Designing an antibody Fv against a Vagococcus DUF2922 protein

The target is a DUF2922 domain-containing protein from Vagococcus: MKLLKMYFFNEDGQPTSIIPRIEHKNLTAEQVRLFMEQLIELELFYHKGQQKFATIDKAKYVDTKVTHLF

The starting Fv, with heavy (HC) and light (LC) chains each numbered sequentially, is: VH: EVQLQQSGPELVKPGASVKISCKASGYTFTYGYINWVKQSHGKSLEWIGDISTRSGKPSYNQKFKARATLTVDKSSSTAYMELRSLTSEDSAVYYCVKMLFDIQTFELKYVWGTGTTVTVSS VL: DIVMTQSPASLAVSLGQRATISCRASKSDGSKSPPATHWYQQKPGQPPKLLIYLLSILASGVPVRFSGSGSGTDFTLNIHPVEEEDVATYYCQHTRYKPWTFGSGTKLEIK

Predicted complex (target, then binder):
Amino acid sequence: MKLLKMYFFNEDGQPTSIIPRIEHKNLTAEQVRLFMEQLIELELFYHKGQQKFATIDKAKYVDTKVTHLF
Amino acid sequence: EVQLQQSGPELVKPGASVKISCKASGYTFTYGYINWVKQSHGKSLEWIGDISTRSGKPSYNQKFKARATLTVDKSSSTAYMELRSLTSEDSAVYYCVKMLFDIQTFELKYVWGTGTTVTVSS
Amino acid sequence: DIVMTQSPASLAVSLGQRATISCRASKSDGSKSPPATHWYQQKPGQPPKLLIYLLSILASGVPVRFSGSGSGTDFTLNIHPVEEEDVATYYCQHTRYKPWTFGSGTKLEIK
């Protein structure tokens, strides 16, 4: 399973993340950056009165393989 | 279901003002922005501005800044757009627009209001 | 301001064929990265309906015959195969910078 993982900092500089439950295949780095910038500008998500996604950190795809031994 | 219900059509004279309401339901009103968009004769679309429903702080397209005022009333979950000094060029359909994001499905949604037709007649 | 230049203004396509609509973003003084580009469908008497967001991501409930592509300043909406229900006006939009700006629209008709 290939998952997009997006990492941010909140308003206090603490790490936060979004890991979508459904696979978004083969987005380019440009699309991922545009998406993350858009999400920050929307200001839709707060925790204890502070923006949960305030600045961009990084993003990556993680591909996980499971091999059953028995 | 998220909905943006706008006030009804307006027929006004040149030089007058109009104030359009946009009542939100189905989500937490105090998060994010309400945007306002003008559409002339079902043609081009123009962004008027937005307003943070949390802070009440507006921002404006420079084209409209002198004549438009955006406000919110948190207690009624309603956003307002006032446009002053109307001319025939202001005859249009005006929309409020809310952007929402579902983290679980990774889905960006744009909810458009029902639209308010403003007719400026001499 | 980012100017979105959309072409053609109107397009007539036979059922089952491909419709291709183009949108080009300008750069203002102090050029920046290409804008976030979205595509809308609008039928008479209705508000615009989101089809594609962030260049190529299909909005929920939109048929896969709609697709978006593009990079830099050039963006494209494709409809293939074109169906009767696709008769509408289509707009591109940018949202990375304020003000949001829209293309002038492309009216799609069946010939």

However plausible they look, all the structures and binding effects here are predictions, not measurements.

1. We begin with HC L100R and LC R96M. In the starting design, our first reference, the leucine grazes target L44 and the arginine forms a salt bridge with target E37. The predicted effect is negative. No reliable pose emerges, so we cannot tell whether the added charge or the removed one matters more.

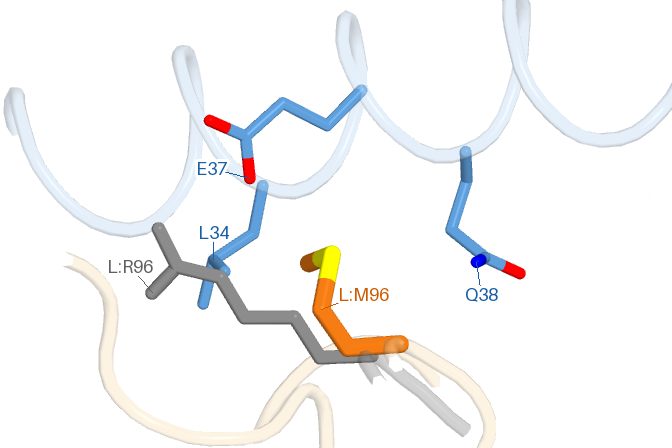
LC R96M near target L34, E37 and Q38, with the old side chain gray, the new one orange and target residues blue. Each close-up shows one of several predicted models, with close polar atoms joined by dashes; the discussion ignores those that don't recur across predictions.

2. Next come HC Y31S, LC L54D and LC L55V. HC Y31 rests against target L44 and Y46, LC L54 covers target L34 and F35, and LC L55 just reaches L34. The calculation disfavors the set. The pose is uncertain, but losing an aromatic ring and putting a carboxylate against a hydrophobic helix face could both be costly.

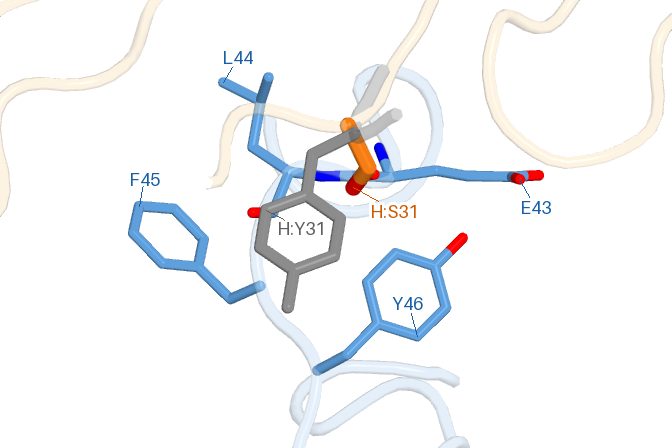
HC Y31S, overlaid on the reference pose, with target E43, L44, F45 and Y46.

3. This trial combines HC R54F, LC L55H and LC S56N. The arginine lies against target Y46 and hydrogen-bonds to the G49 backbone, the leucine brushes target L34, and the serine hydrogen-bonds to target Q31. The predicted effect is negative. We get no dependable contacts, though a phenylalanine side chain cannot replace arginine's hydrogen bond.

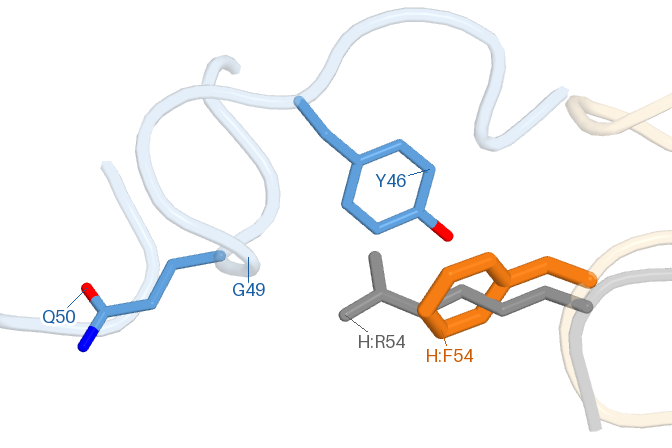
HC R54F, overlaid on the reference pose, with target Y46, G49 and Q50.

4. Now take HC Y33P and LC R96G. The tyrosine contacts target L42 and hydrogen-bonds to E43, while the arginine pairs with target E37. The calculation is roughly neutral, and the reference stays. Proline only skims target E41 and L42, and glycine has no lasting partner. New contacts may compensate: HC F101 meets target L42, HC L108 meets target F35, and HC Y110 hydrogen-bonds to target Q38.

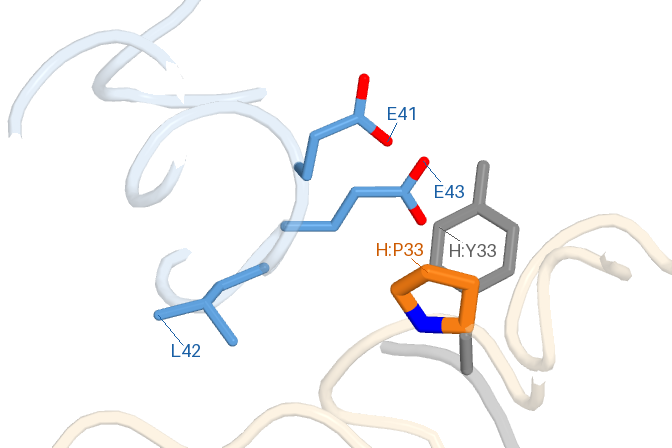
HC Y33P beside target E41, L42 and E43.

5. Here the edits are HC G32N and HC F106M. The glycine shares a backbone hydrogen bond with target E43, and the phenylalanine nestles among target L4, M6, P20, H24 and F35. The predicted effect is negligible, so neither is kept. Asparagine bonds to the backbone of target L42 and E43, though its neighboring tyrosines lose some packing. Methionine keeps phenylalanine's partners, suggesting that hydrophobic bulk can serve here without a ring.

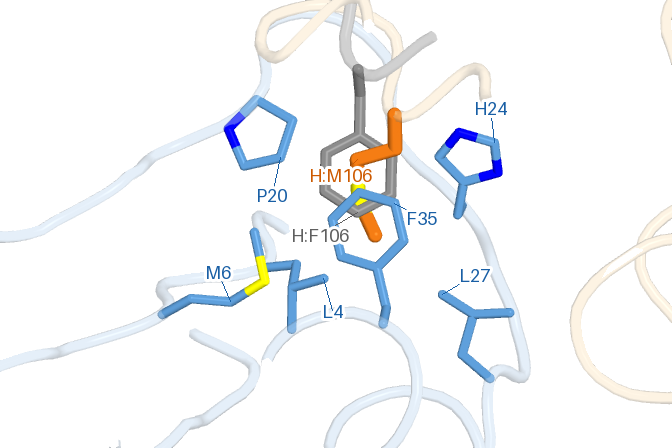
HC F106M among target L4, M6, P20, H24, L27 and F35.

6. Consider HC I103K, LC P34A and LC L54Q. The isoleucine sits against target F45, the proline grazes target E30 and L34, and the leucine covers target L34 and F35. This combination is disfavored by the calculation. Without a trustworthy pose, we can only suspect the polar side chains introduced at hydrophobic contacts.

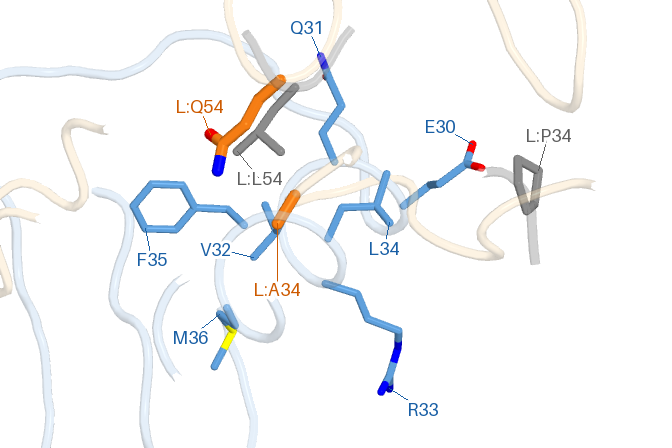
LC L54Q and LC P34A, overlaid on the reference pose, with target E30 through M36.

7. HC T105G and HC F106A change neighbors in CDR-H3. The threonine lightly touches target I22 and H24, while the phenylalanine occupies the patch around target L4, M6 and F35. Their predicted effect is negative, and the pose is unresolved. Alanine probably leaves empty the space that methionine could fill, and glycine may loosen the loop.

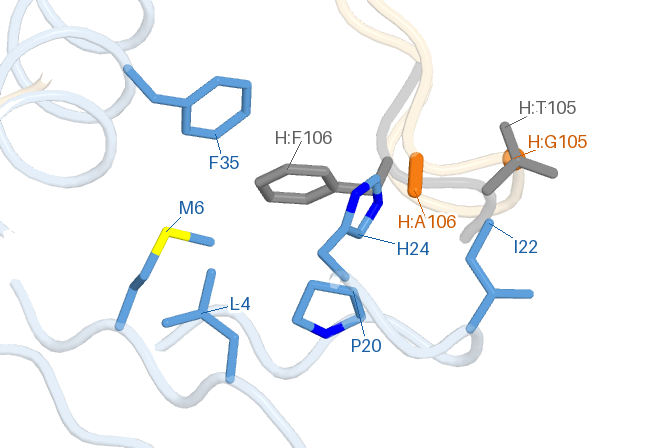
HC F106A and HC T105G, overlaid on the reference pose, with target L4, M6, P20, I22, H24 and F35.

8. We turn to HC L108Y and LC L54W. The first leucine just reaches target L42, and the second lies on target L34 and F35. The calculation disfavors the pair and settles on no clear pose. Either ring may be too bulky for its site.

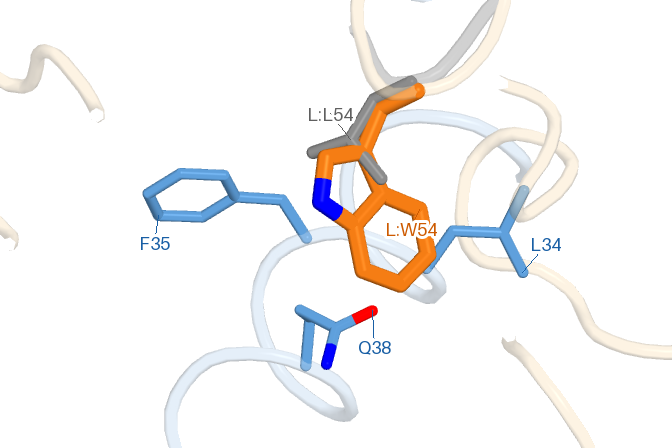
LC L54W, overlaid on the reference pose, with target L34, F35 and Q38.

9. Next are HC G32K, HC I103V and LC R96S, whose original residues engage target E43, F45 and E37, respectively. The predicted effect is about neutral, leaving the reference unchanged. Lysine finds no stable partner, valine grazes target R21, and serine grazes target L34. LC L55 settles onto target L34 while other packing is lost, so the contacts do not readily explain this tolerance.

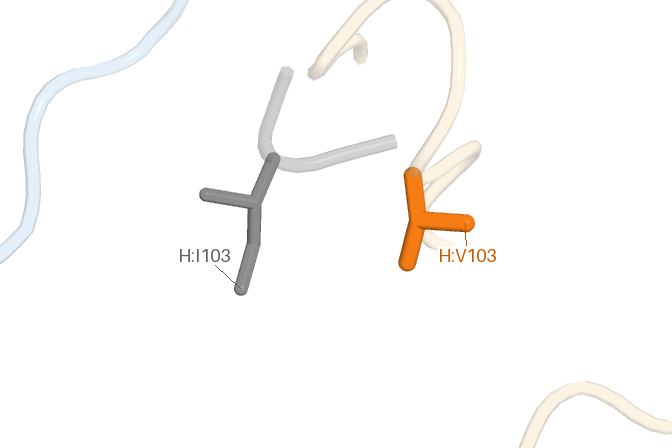
HC I103V, with the reference binder overlaid on the new pose and no target residue near enough to draw.

10. What about HC Y31K with HC I103A? Between them, the tyrosine and isoleucine cover L44, F45 and Y46 in a target loop. The edits are disfavored by the calculation. No pose is reliable, but reduced hydrophobic coverage of that loop is a plausible cause.

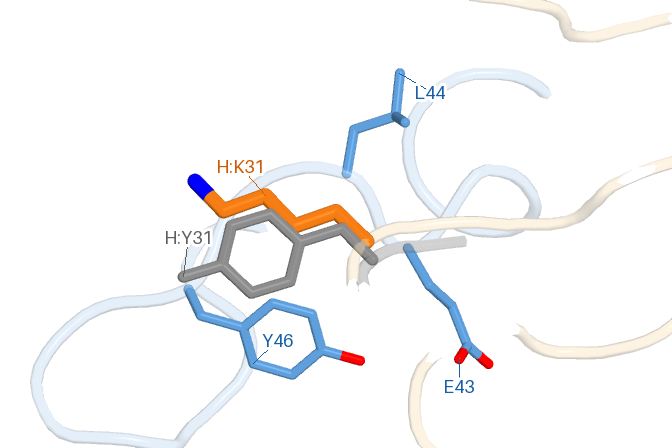
HC Y31K beside target E43, L44 and Y46.

11. Now we pair HC F101L with HC I103V in CDR-H3. The phenylalanine contacts target F35, L39 and F45, and the isoleucine also meets F45. The predicted effect is strongly positive, and this becomes the reference. Leucine lies along the target helix at F35, Q38, L39 and L42, while valine reaches target I18, L39 and F45. HC F106, LC L55 and LC I57 gain packing on target V32, E30 and Q31, respectively. Smaller hydrophobic side chains may let the loop seat more closely, although neither edit is tested alone.

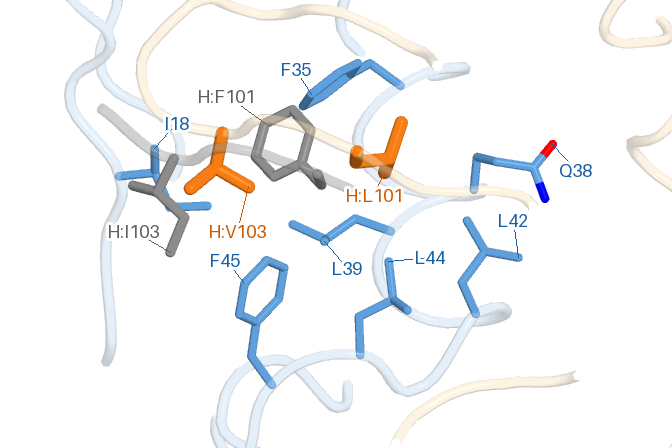
HC F101L and HC I103V with target I18, F35, Q38, L39, L42, L44 and F45.

12. From there we try HC L101I, HC L108I and LC P99S. Only HC L101 has steady contacts, along the target helix from F35 to L42. The calculation favors the set, and all three carry forward. HC I101 keeps those partners and adds target L44, HC I108 meets target F35, and the serine has no steady contact. LC K98 gains target E41, while the salt bridge to target E37 and LC T95's hydrogen bond to target Q38 disappear. Isoleucine's branching may fit the helix well enough to outweigh those losses.

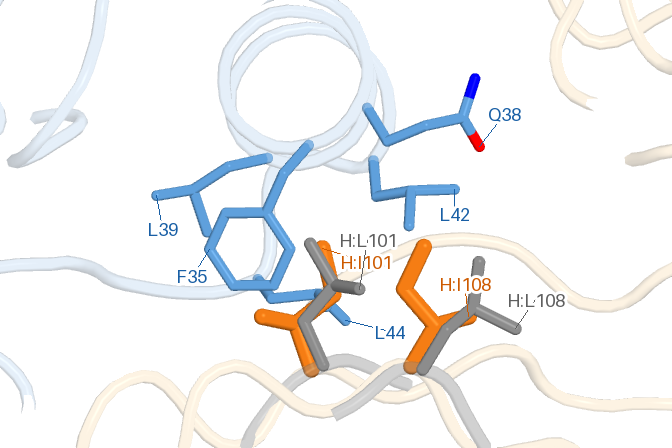
HC L101I and HC L108I with target F35, Q38, L39, L42 and L44.

13. The next edits are HC Y110P and LC P34A. The tyrosine has no persistent target contact, and the proline rests on target E30. Their predicted effect is positive, so both join the reference. HC P110 also lacks a steady partner, and LC A34 only brushes target E30, R33 and L34. However, HC I108 and LC A36 now meet target Q38, and LC L55 regains target E30, so the benefit may come indirectly from loop shape.

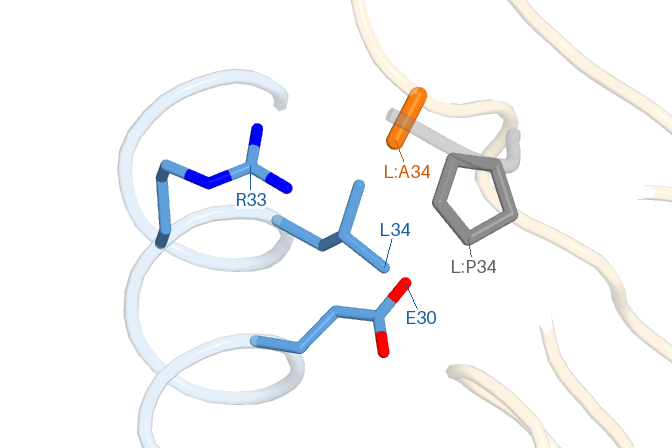
LC P34A near target E30, R33 and L34.

14. Take HC G32D and LC L55Y. The glycine makes its backbone bond to target E43, and the leucine lies against target E30 and L34. The calculation strongly disfavors this pair. Tyrosine hydrogen-bonds to target T28 and contacts E30 and Q31, but the pose shifts. Aspartate merely grazes target L44, HC Y31 and Y33 lose packing, and HC R54 loses its bond to target G49. Since asparagine and lysine were tolerated at HC 32, repulsion from target E43 or displacement by the tyrosine seems likelier than a strict need for glycine.

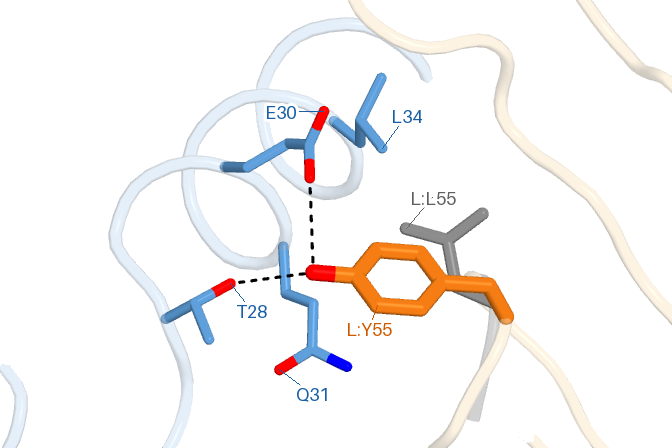
LC L55Y with target T28, E30, Q31 and L34.

15. Now consider HC R54K, HC I108V and LC P35T. The arginine hydrogen-bonds to target Y46 and G49, the isoleucine contacts target F35 and Q38, and the proline skims target L34. The predicted effect is negative. Threonine gains a hydrogen bond to target E30, but lysine loses both of arginine's bonds, valine keeps only target F35, and LC A36 and L55 lose their packing. Those losses probably outweigh the gain.

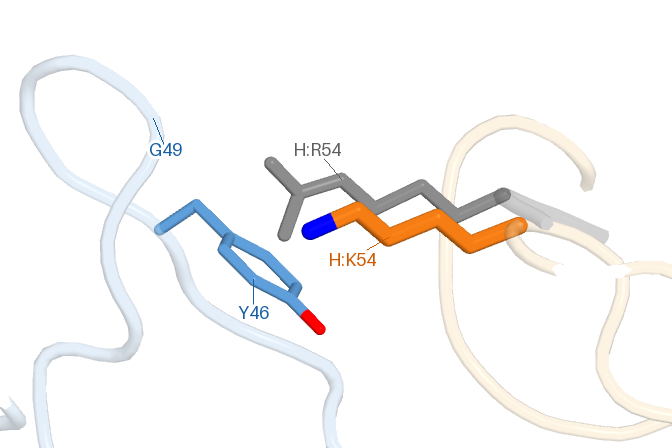
HC R54K beside target Y46 and G49.

The best design comes from trial 13, and the calculation strongly favors it over the start. It carries HC F101I, I103V, L108I and Y110P, with LC P34A and P99S.

Its sequence is: VH: EVQLQQSGPELVKPGASVKISCKASGYTFTYGYINWVKQSHGKSLEWIGDISTRSGKPSYNQKFKARATLTVDKSSSTAYMELRSLTSEDSAVYYCVKMLIDVQTFEIKPVWGTGTTVTVSS VL: DIVMTQSPASLAVSLGQRATISCRASKSDGSKSAPATHWYQQKPGQPPKLLIYLLSILASGVPVRFSGSGSGTDFTLNIHPVEEEDVATYYCQHTRYKSWTFGSGTKLEIK

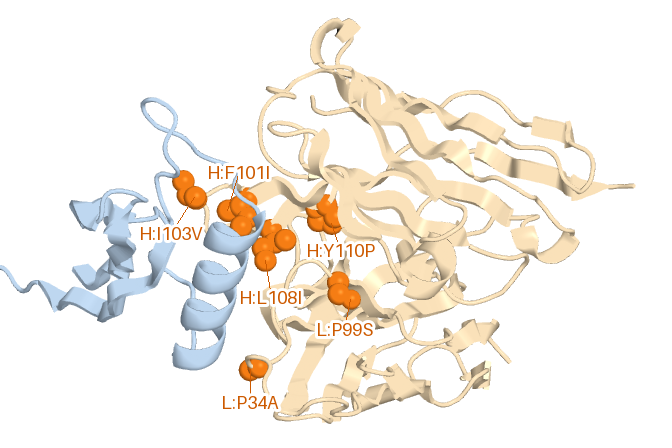
The final complex, with the target pale blue, the binder pale orange and side chains that differ from the start as orange spheres.

So what does this target want? The predictions favor a hydrophobic CDR-H3 against the surface around target F35, L39 and L42. That means branched aliphatic side chains at HC 101, 103 and 108, and a large nonpolar one at HC 106, reaching target L4 and M6. Leucines at LC 54 and 55 cover target L34.

Around this core, the favored design keeps HC Y31 and Y33 against target residues from L42 to Y46, with backbone bonds from HC G32 and Q104 to target E43 and R21. HC R54 hydrogen-bonds to target Y46 and G49, and LC S56 to target Q31. The salt bridge to target E37 appears dispensable.

Because the edits always come in groups, the warnings are inferences. The predictions argue against charged or very small side chains at the hydrophobic contacts, bulky rings at LC 54 and 55, an acid facing target E43, and giving up the hydrogen bonds of HC R54.